# A minibinder for actin-related protein 2/3 complex subunit 5

The target was actin-related protein 2/3 complex subunit 5 from Neocallimastigaceae.

Target sequence: MSANRKLNVDIDEDFEEEVEADVGVDNLAKYNSLCDDVKSNILKGDLSSAIKRAVSEAFISKKAPQDIRERCISTVIEAMCAVKTLEIPTIVKQLTNDELDILMKFVYVGMASPEVYNSSILITWHEKIVNVAGLGCIVRVLTDRNTV

Starting binder sequence: MKKLNKKERKEHEKIKNELIDIVGDVMAMDSEEDRKIIKKKLDKTIEKAHKAKFYMNFFLIYTLIKELEGQEEAEKFKKFVEEFMVANGYPAN

Folding the sequences together gives this model.
Amino acid sequence: MSANRKLNVDIDEDFEEEVEADVGVDNLAKYNSLCDDVKSNILKGDLSSAIKRAVSEAFISKKAPQDIRERCISTVIEAMCAVKTLEIPTIVKQLTNDELDILMKFVYVGMASPEVYNSSILITWHEKIVNVAGLGCIVRVLTDRNTV
Amino acid sequence: MKKLNKKERKEHEKIKNELIDIVGDVMAMDSEEDRKIIKKKLDKTIEKAHKAKFYMNFFLIYTLIKELEGQEEAEKFKKFVEEFMVANGYPAN
Repeated sequence: MSANRKLNVDIDEDFEEEVEADVGVDNLAKYNSLCDDVKSNILKGDLSSAIKRAVSEAFISKKAPQDIRERCISTVIEAMCAVKTLEIPTIVKQLTNDELDILMKFVYVGMASPEVYNSSILITWHEKIVNVAGLGCIVRVLTDRNTV
Repeated sequence: MKKLNKKERKEHEKIKNELIDIVGDVMAMDSEEDRKIIKKKLDKTIEKAHKAKFYMNFFLIYTLIKELEGQEEAEKFKKFVEEFMVANGYPAN
């Protein structure tokens, strides 16, 4: 009986755990890649691709360092605010419901900083997302603890 | 944004939860009688939000007014909030 497959040691060794460490590193690399891809598309003038990239990840990991998250979030919201109003519905229609929920999270983050981000553009995003995803999107976004 | 003390944060959270509940009511709305009941509930919550200076969720309130009363009434609310935000030191855009 190696009872303990060794609860303490197993934690460390099962850590293939290195997997946990690697997962942490993988999450940081994913955030940096996301931010770089979004910035690259913005520099090309392709705001639609920038936004599609930003919402293509199913999760915004809580494990990413705060300063990196804030920079990525700011970059995405600025791209959204730069989209011409007439193009917003076209972009929204190309997204899945899961992607629209992520996009709505960015909208609500931007709304929390009206001194920084254009609220008029964000309300247009909000309206167009609701038109496609329905009111349920709002409930899911506002009750979900995970934020962007 | 202005710093909120603990009492203010609790009141804002309570208002937010009332608004989320109203979203559910609108999704389940099945008659004009329902609409009138929900509208009264929303009006009371908006009054609380105004007293608490809580317009962080004005996009949500705007959407609810639009669903219950139509675009014209929603635009009146949006204009009111923009004026309120300027009066309290936030850019109106």

Every structure and outcome described here was predicted by computation, and none was measured in a laboratory.

## Helix 1 and the target patch from Leu135 to Thr143

The first mutant carried I20Q in binder helix 1, where Ile20 rested against target Leu142 and Thr143. Its predicted binding trailed far behind that of the parent, the best design so far. The mutant could not be placed reliably on the target, and the swap was dropped. A polar amide probably paid too much for shedding its water at this largely nonpolar patch.

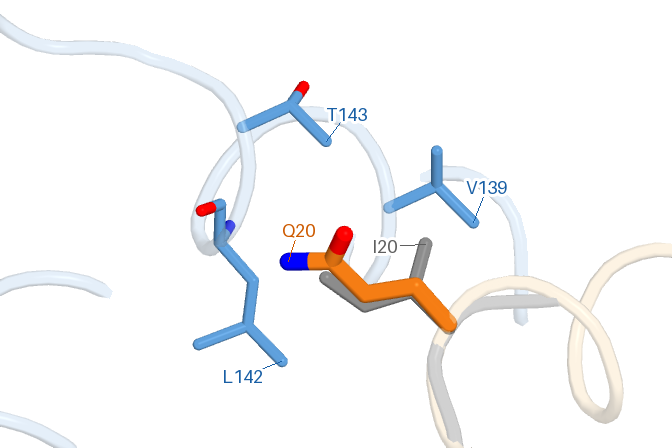
I20Q laid onto the parent's pose, with the old side chain gray, the new one orange, and target Val139, Leu142 and Thr143 blue. Only one of the repeated predictions is pictured each time, with dashes for its possible hydrogen bonds; the text counts only contacts that most of the models share.

I20E+M27W changed the same isoleucine together with binder Met27, which lay two turns along, over target Leu135 and Gly136. The complex was predicted to hold far less tightly than the parent's, and the pair was discarded. No dependable binding arrangement emerged. Burial of a charge at position 20 or crowding by tryptophan could have been responsible, but the effects were not separated.

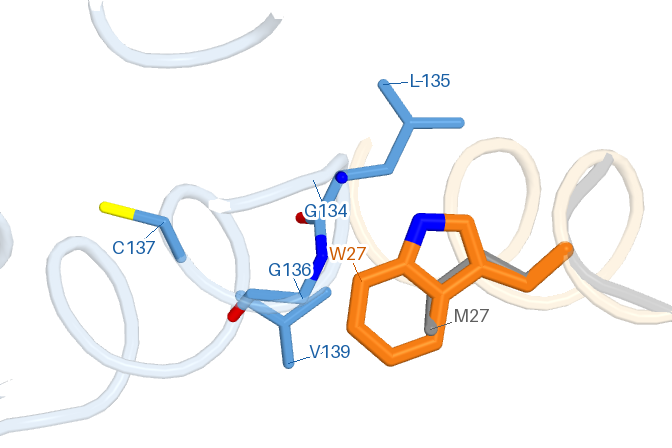
M27W laid onto the parent's pose, near target Leu135, Gly136 and Val139.

## Helix 3 and the C-terminal loop

E67A shortened a glutamate in binder helix 3 that leaned on target Leu135. Placed in the parent, it left computed binding about where it was and was not kept. Ala67 made no lasting contact, while binder Asn93 gained target Ser120 and binder Phe59 lost target Ser119. The contact between glutamate and leucine apparently contributed little.

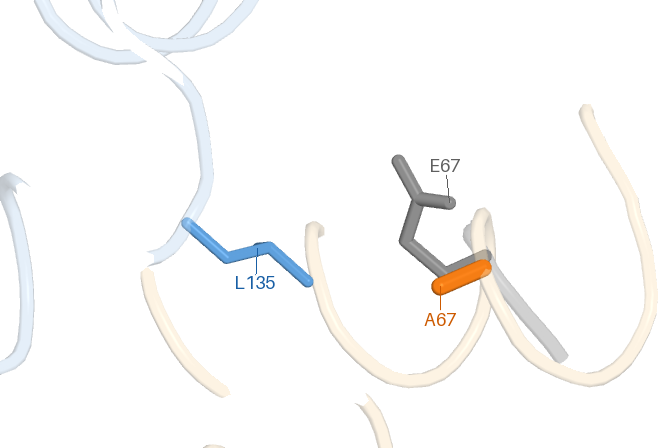
E67A beside target Leu135.

P91V+N93E altered the binder's C-terminal loop, where Pro91 lay against target Glu115 and Asn93 grazed target Asn118, Ser119 and Ser120. With both swaps made, binding was expected to be essentially untouched, so the parent stood. Val91 only brushed target Pro114, and Glu93 found no regular partner. Neither original side chain seemed essential.

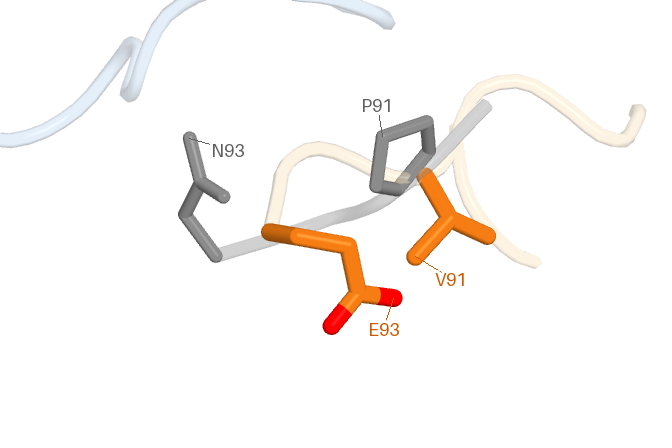
P91V+N93E, with the parent laid onto the new pose and no target residue near enough to draw.

M56N put an amide in place of a helix 3 methionine that covered target Ala112. Predicted binding resembled the parent's, and the swap was left behind. Asn56 skimmed target Met111 and Ala112, and binder Met1 lost its backbone hydrogen bond to target Glu115. Unlike position 20, this site tolerated a polar group, perhaps because it was less enclosed.

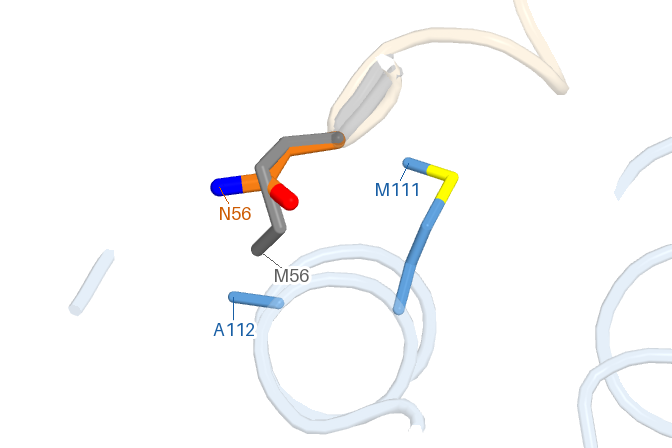
M56N near target Met111 and Ala112, with the parent laid onto the new pose.

F59R replaced a helix 3 phenylalanine nestled among target Met111, Ser119, Leu122, Ile123 and His126. The modelled complex bound far less tightly than the parent's, and arginine was rejected. The mutant's position was too uncertain to assign contacts. This mostly nonpolar pocket probably could not compensate for burying a guanidinium charge.

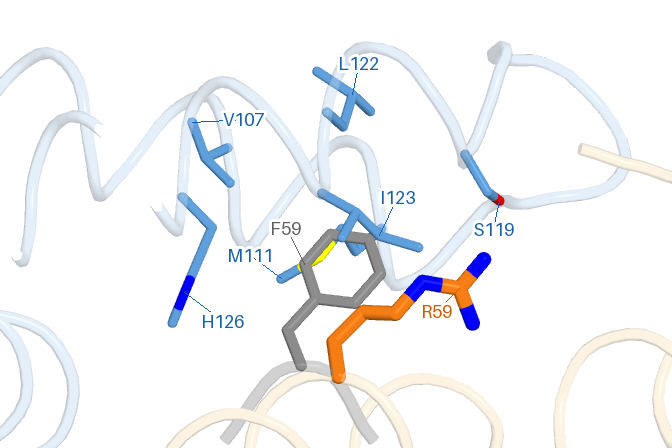
F59R among target Val107, Met111, Ser119, Leu122, Ile123 and His126.

## Helix 3 opposite target Tyr108

N57M+Y62L changed two helix 3 residues: Asn57, which just reached target Tyr108, and Tyr62, which lay on target Ile123. Placed in the parent, the pair shifted predicted binding favorably by a large margin, and this mutant became the parent. Met57 settled against target Tyr108 and Leu142, and binder Met56 gained target Tyr108 and Met111, whereas Leu62 hardly met Ile123. The added nonpolar packing around position 57 was the likelier cause, though this mutant alone could not divide the credit.

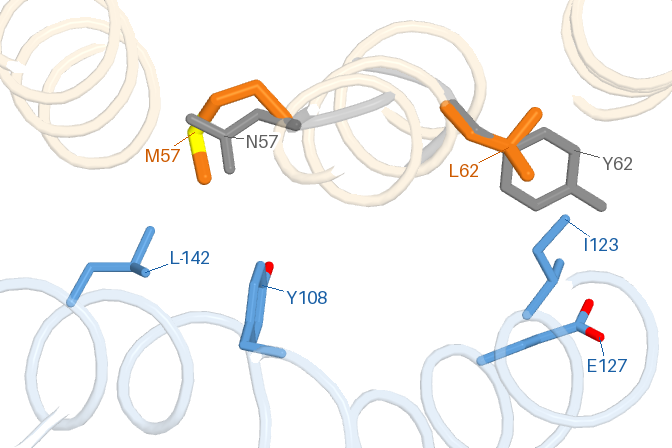
N57M+Y62L with target Tyr108, Ile123, Glu127 and Leu142.

L60V trimmed a helix 3 leucine that touched target Ile138. With this swap made, binding was expected to improve, and valine was carried forward. Val60 met both Tyr108 and Ile138 of the target, and binder Thr63 also reached Ile138, although binder Phe59 lost target Leu122. The shorter, branched side chain may have let the helix seat more snugly.

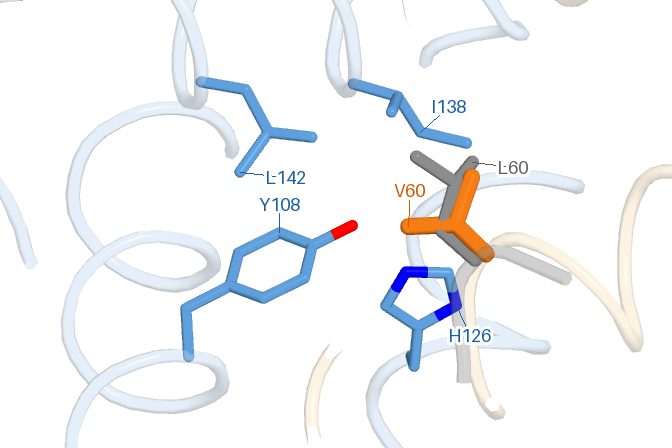
L60V amid target Tyr108, His126, Ile138 and Leu142.

## The target surfaces around Pro114 and Leu142

M85K introduced a charge in binder helix 4, where Met85 rested on target Pro114. Computed binding surpassed the parent's, and the swap was kept. Lys85 lay against target Ser119, binder Tyr55 formed a hydrogen bond to that serine, and binder Pro91 contacted target Glu115. Lysine plausibly suited this polar edge because its carbon chain could pack while its amino group stayed hydrated.

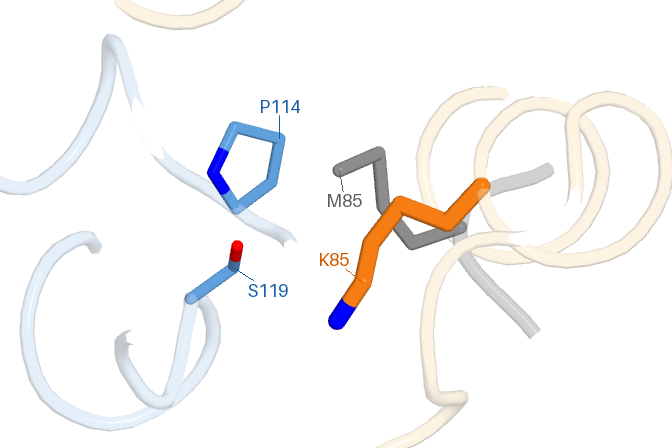
M85K beside target Pro114 and Ser119.

I20N+K85L replaced the lysine on target Ser119 along with the helix 1 isoleucine on target Leu142 and Thr143. The complex was predicted to be far weaker than the parent's, and neither swap survived. Asn20 touched target Val139 and Leu142, Leu85 turned to target Pro114, and binder Pro91 lost target Glu115. A polar residue at position 20 had again accompanied a large loss, but removal of the lysine could also have contributed.

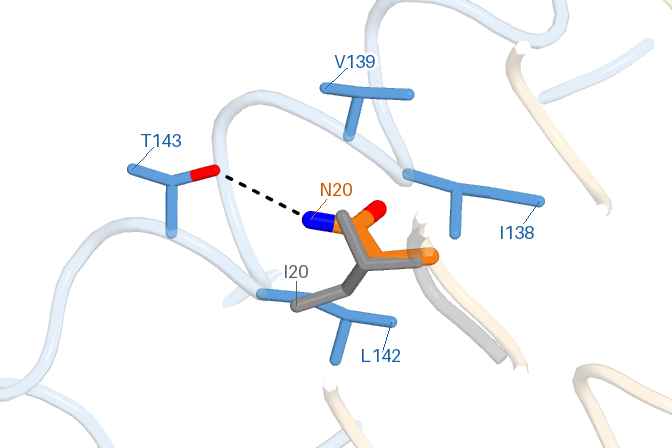
I20N facing target Ile138, Val139, Leu142 and Thr143.

## The target's Met111 pocket and its surroundings

H50K+F59P changed His50 in binder helix 2, which had no persistent target contact, and binder Phe59, which by then lay against target Met111 and Ile123. Introduced into the parent, the pair shifted modelled binding favorably, and both swaps were adopted. Lys50 stayed off the target, while Pro59 kept both partners and added target His126.

Elsewhere, binder Lys16 reached target Leu142, binder Asn93 hydrogen-bonded to the backbone of target Ser120, and the salt bridge to target Glu127 passed from binder Lys66 to Lys78. Binder Val23 lost target Leu135, and binder Tyr55 lost its bond to target Ser119. Proline often disrupts helices, but near the start of helix 3 it may have supplied a compact nonpolar surface at little cost. Neither swap was examined alone.

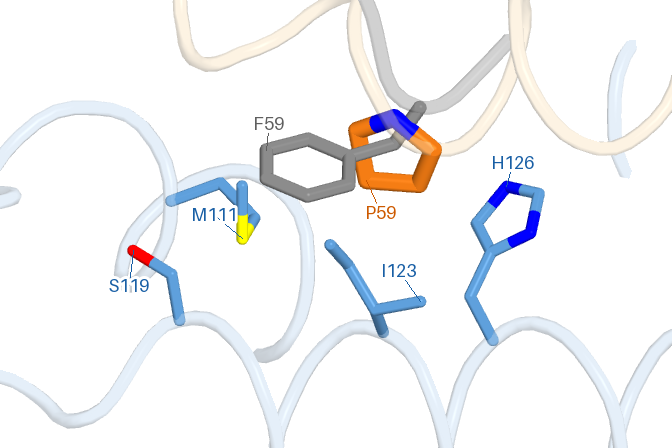
F59P among target Met111, Ser119, Ile123 and His126.

M1Y changed the binder's N-terminal residue, which made glancing contact with target Ser113 and Glu115. Predicted binding was similar to the parent's, and methionine stayed. Tyr1 lay on target Ala112, and binder Met57 picked up target Tyr108. Contacts from a presumably mobile chain end may have been worth little.

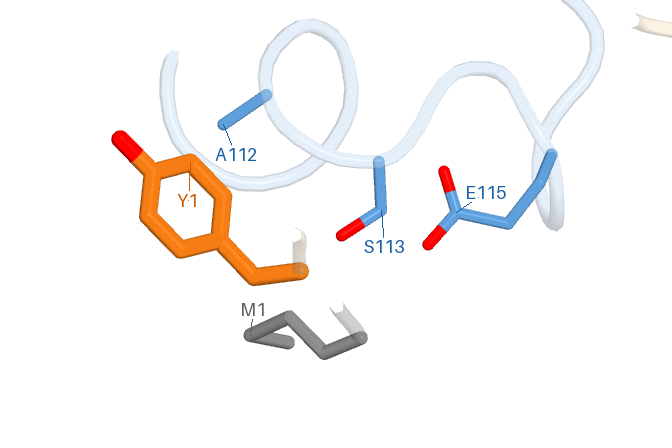
M1Y near target Ala112, Ser113 and Glu115.

L62Y restored the original helix 3 tyrosine where leucine only brushed target Ile123 and Glu127. The modelled complex bound about as tightly as the parent's, so Leu62 remained. Tyr62 pressed on both residues and hydrogen-bonded to Glu127, whose salt bridge returned from binder Lys78 to Lys66. Lys78 instead engaged target Ser120 and Thr124. These polar exchanges may have balanced out. The reversal also pointed to N57M as the source of the earlier large gain, although the background had since changed.

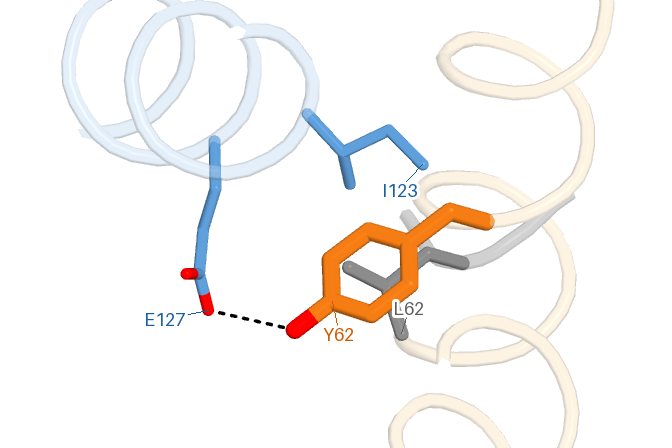
L62Y beside target Ile123 and Glu127.

## The flanks at target Leu135, Pro114 and Glu127

M27L exchanged the helix 1 methionine over target Leu135 and Gly136 for a branched residue. In the parent, it left predicted binding much as it was and was not retained. Leu27 held Leu135 but no longer covered Gly136, suggesting that a medium-sized nonpolar contact with the target leucine was sufficient.

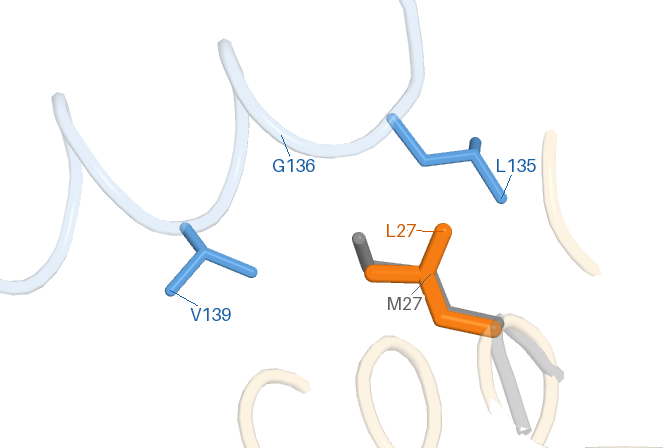
M27L near target Leu135, Gly136 and Val139.

Y55L removed an aromatic ring in helix 3 that sat against target Pro114. With leucine there, binding was expected to be largely unaffected, and tyrosine stayed. Leu55 touched target Met111 and Pro114, binder Met56 reached Met111, and binder Val23 and Val26 met target Leu135. These gains may have been offset as binder Lys85 left target Pro114 and binder Asn93 released target Ser119.

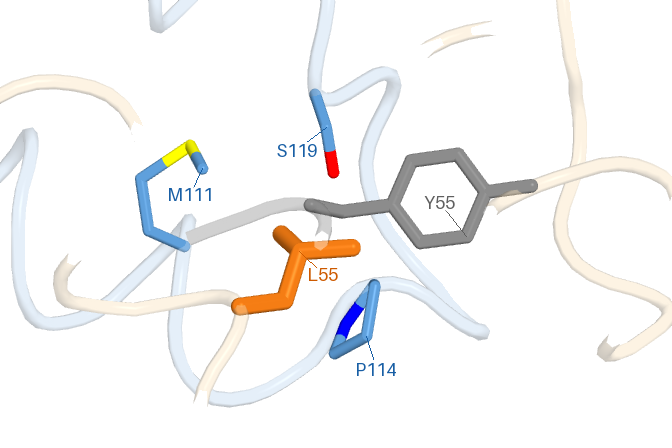
Y55L with target Met111, Pro114 and Ser119.

K53G+L62Y changed a binder loop lysine with no stable target partner, along with the leucine that skimmed target Ile123 and Glu127. Computed binding resembled the parent's, and the pair was set aside. Gly53 made no lasting contact, while Tyr62 again met both residues and hydrogen-bonded to Glu127. Binder Lys66 replaced Lys78 in the salt bridge, binder Glu75 brought a like charge near that target glutamate, and binder Asn93 lost its bond to target Ser120. Rearranging this polar network again seemed to bring no net benefit.

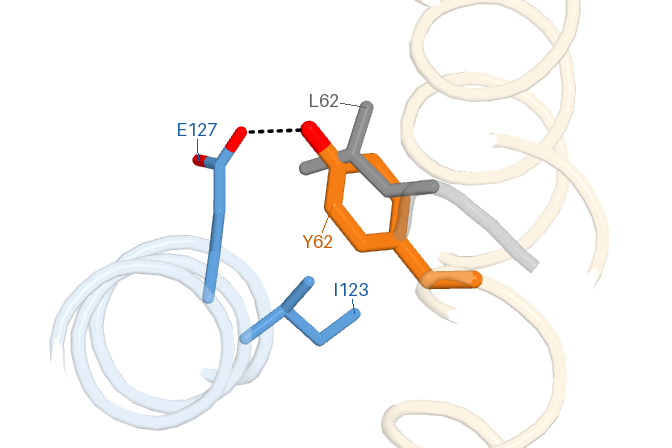
L62Y in the double mutant, beside target Ile123 and Glu127.

## The adjacent methionines of helix 3

M56I altered the binder methionine lying across target Tyr108 and Ala112. The complex was predicted to be about as tight as the parent's, and Met56 was retained. Ile56 kept both partners and added target Met111, and binder Val23 and Val26 reached target Leu135. However, binder Thr63 lost its hydrogen bond to target His126, and binder Lys78 lost its salt bridge. Together with M56N, this suggested a permissive position.

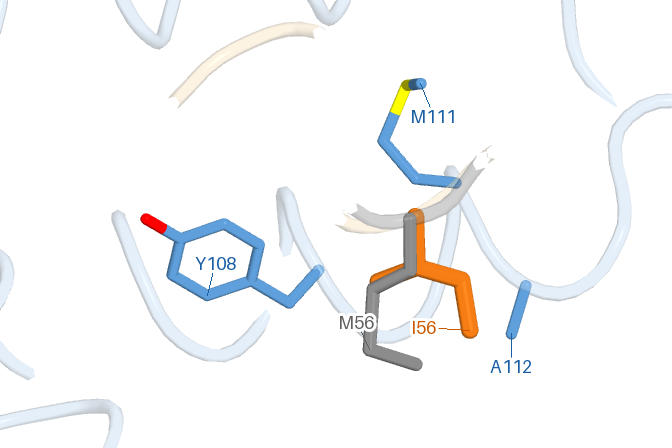
M56I near target Tyr108, Met111 and Ala112, with the parent laid onto the new pose.

M57I changed the neighboring methionine, which rested on target Leu142. Placed in the parent, it left modelled binding about level and was not taken up. Ile57 preserved the contact, and binder Lys16 gained a hydrogen bond to the backbone of Leu142 as binder Asn93 lost one to target Ser120. Nonpolar character seemed to matter more here than exact shape.

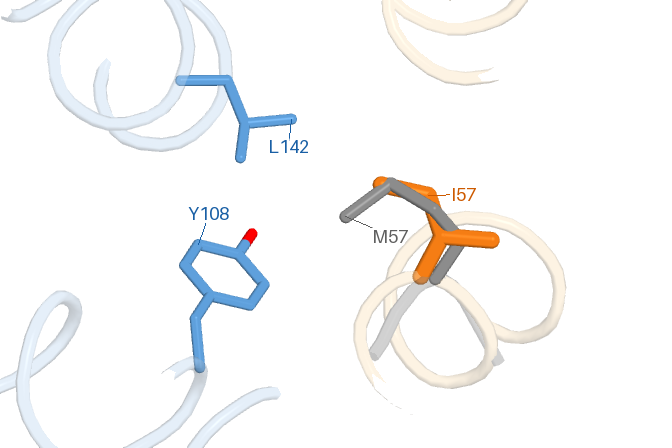
M57I beside target Tyr108 and Leu142.

## The interface as a whole

The best design was the mutant obtained with H50K+F59P. It carried H50K+N57M+F59P+L60V+Y62L+M85K relative to the starting binder and was predicted to bind far better, through a confidently modelled interface.

Its sequence: MKKLNKKERKEHEKIKNELIDIVGDVMAMDSEEDRKIIKKKLDKTIEKAKKAKFYMMFPVILTLIKELEGQEEAEKFKKFVEEFKVANGYPAN

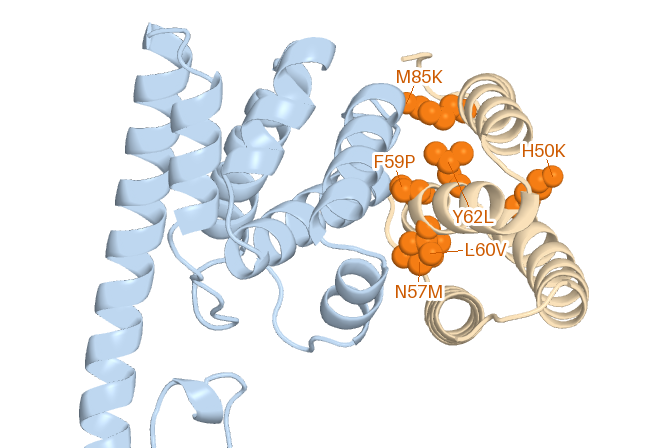
The whole final complex, with the target pale blue, the binder pale orange, and side chains that differ from the start as orange spheres.

The predictions favored a nonpolar core supplied by binder helices 1 and 3. It comprised isoleucine at 20 against target Leu142 and Thr143, methionine or isoleucine at 57 against Leu142, and valine in preference to leucine at 60 against target Tyr108 and Ile138. At binder position 59, target Met111, Ile123 and His126 accommodated phenylalanine or proline, with proline ranking higher when accompanied by H50K.

At the polar edge, the predictions favored lysine over methionine at binder position 85, near target Pro114 and Ser119. The best design also linked binder Thr63 to target His126 and binder Lys78 to target Glu127, though a mutant lacking both links ranked similarly. Binder positions 1, 27, 55, 56, 62, 67, 91 and 93 each accepted an alternative, and extra contacts there did not improve predicted binding.

The changes to avoid were polar or charged residues at position 20 and arginine at 59, while tryptophan at 27 and leucine at 85 remained suspect without having been judged alone.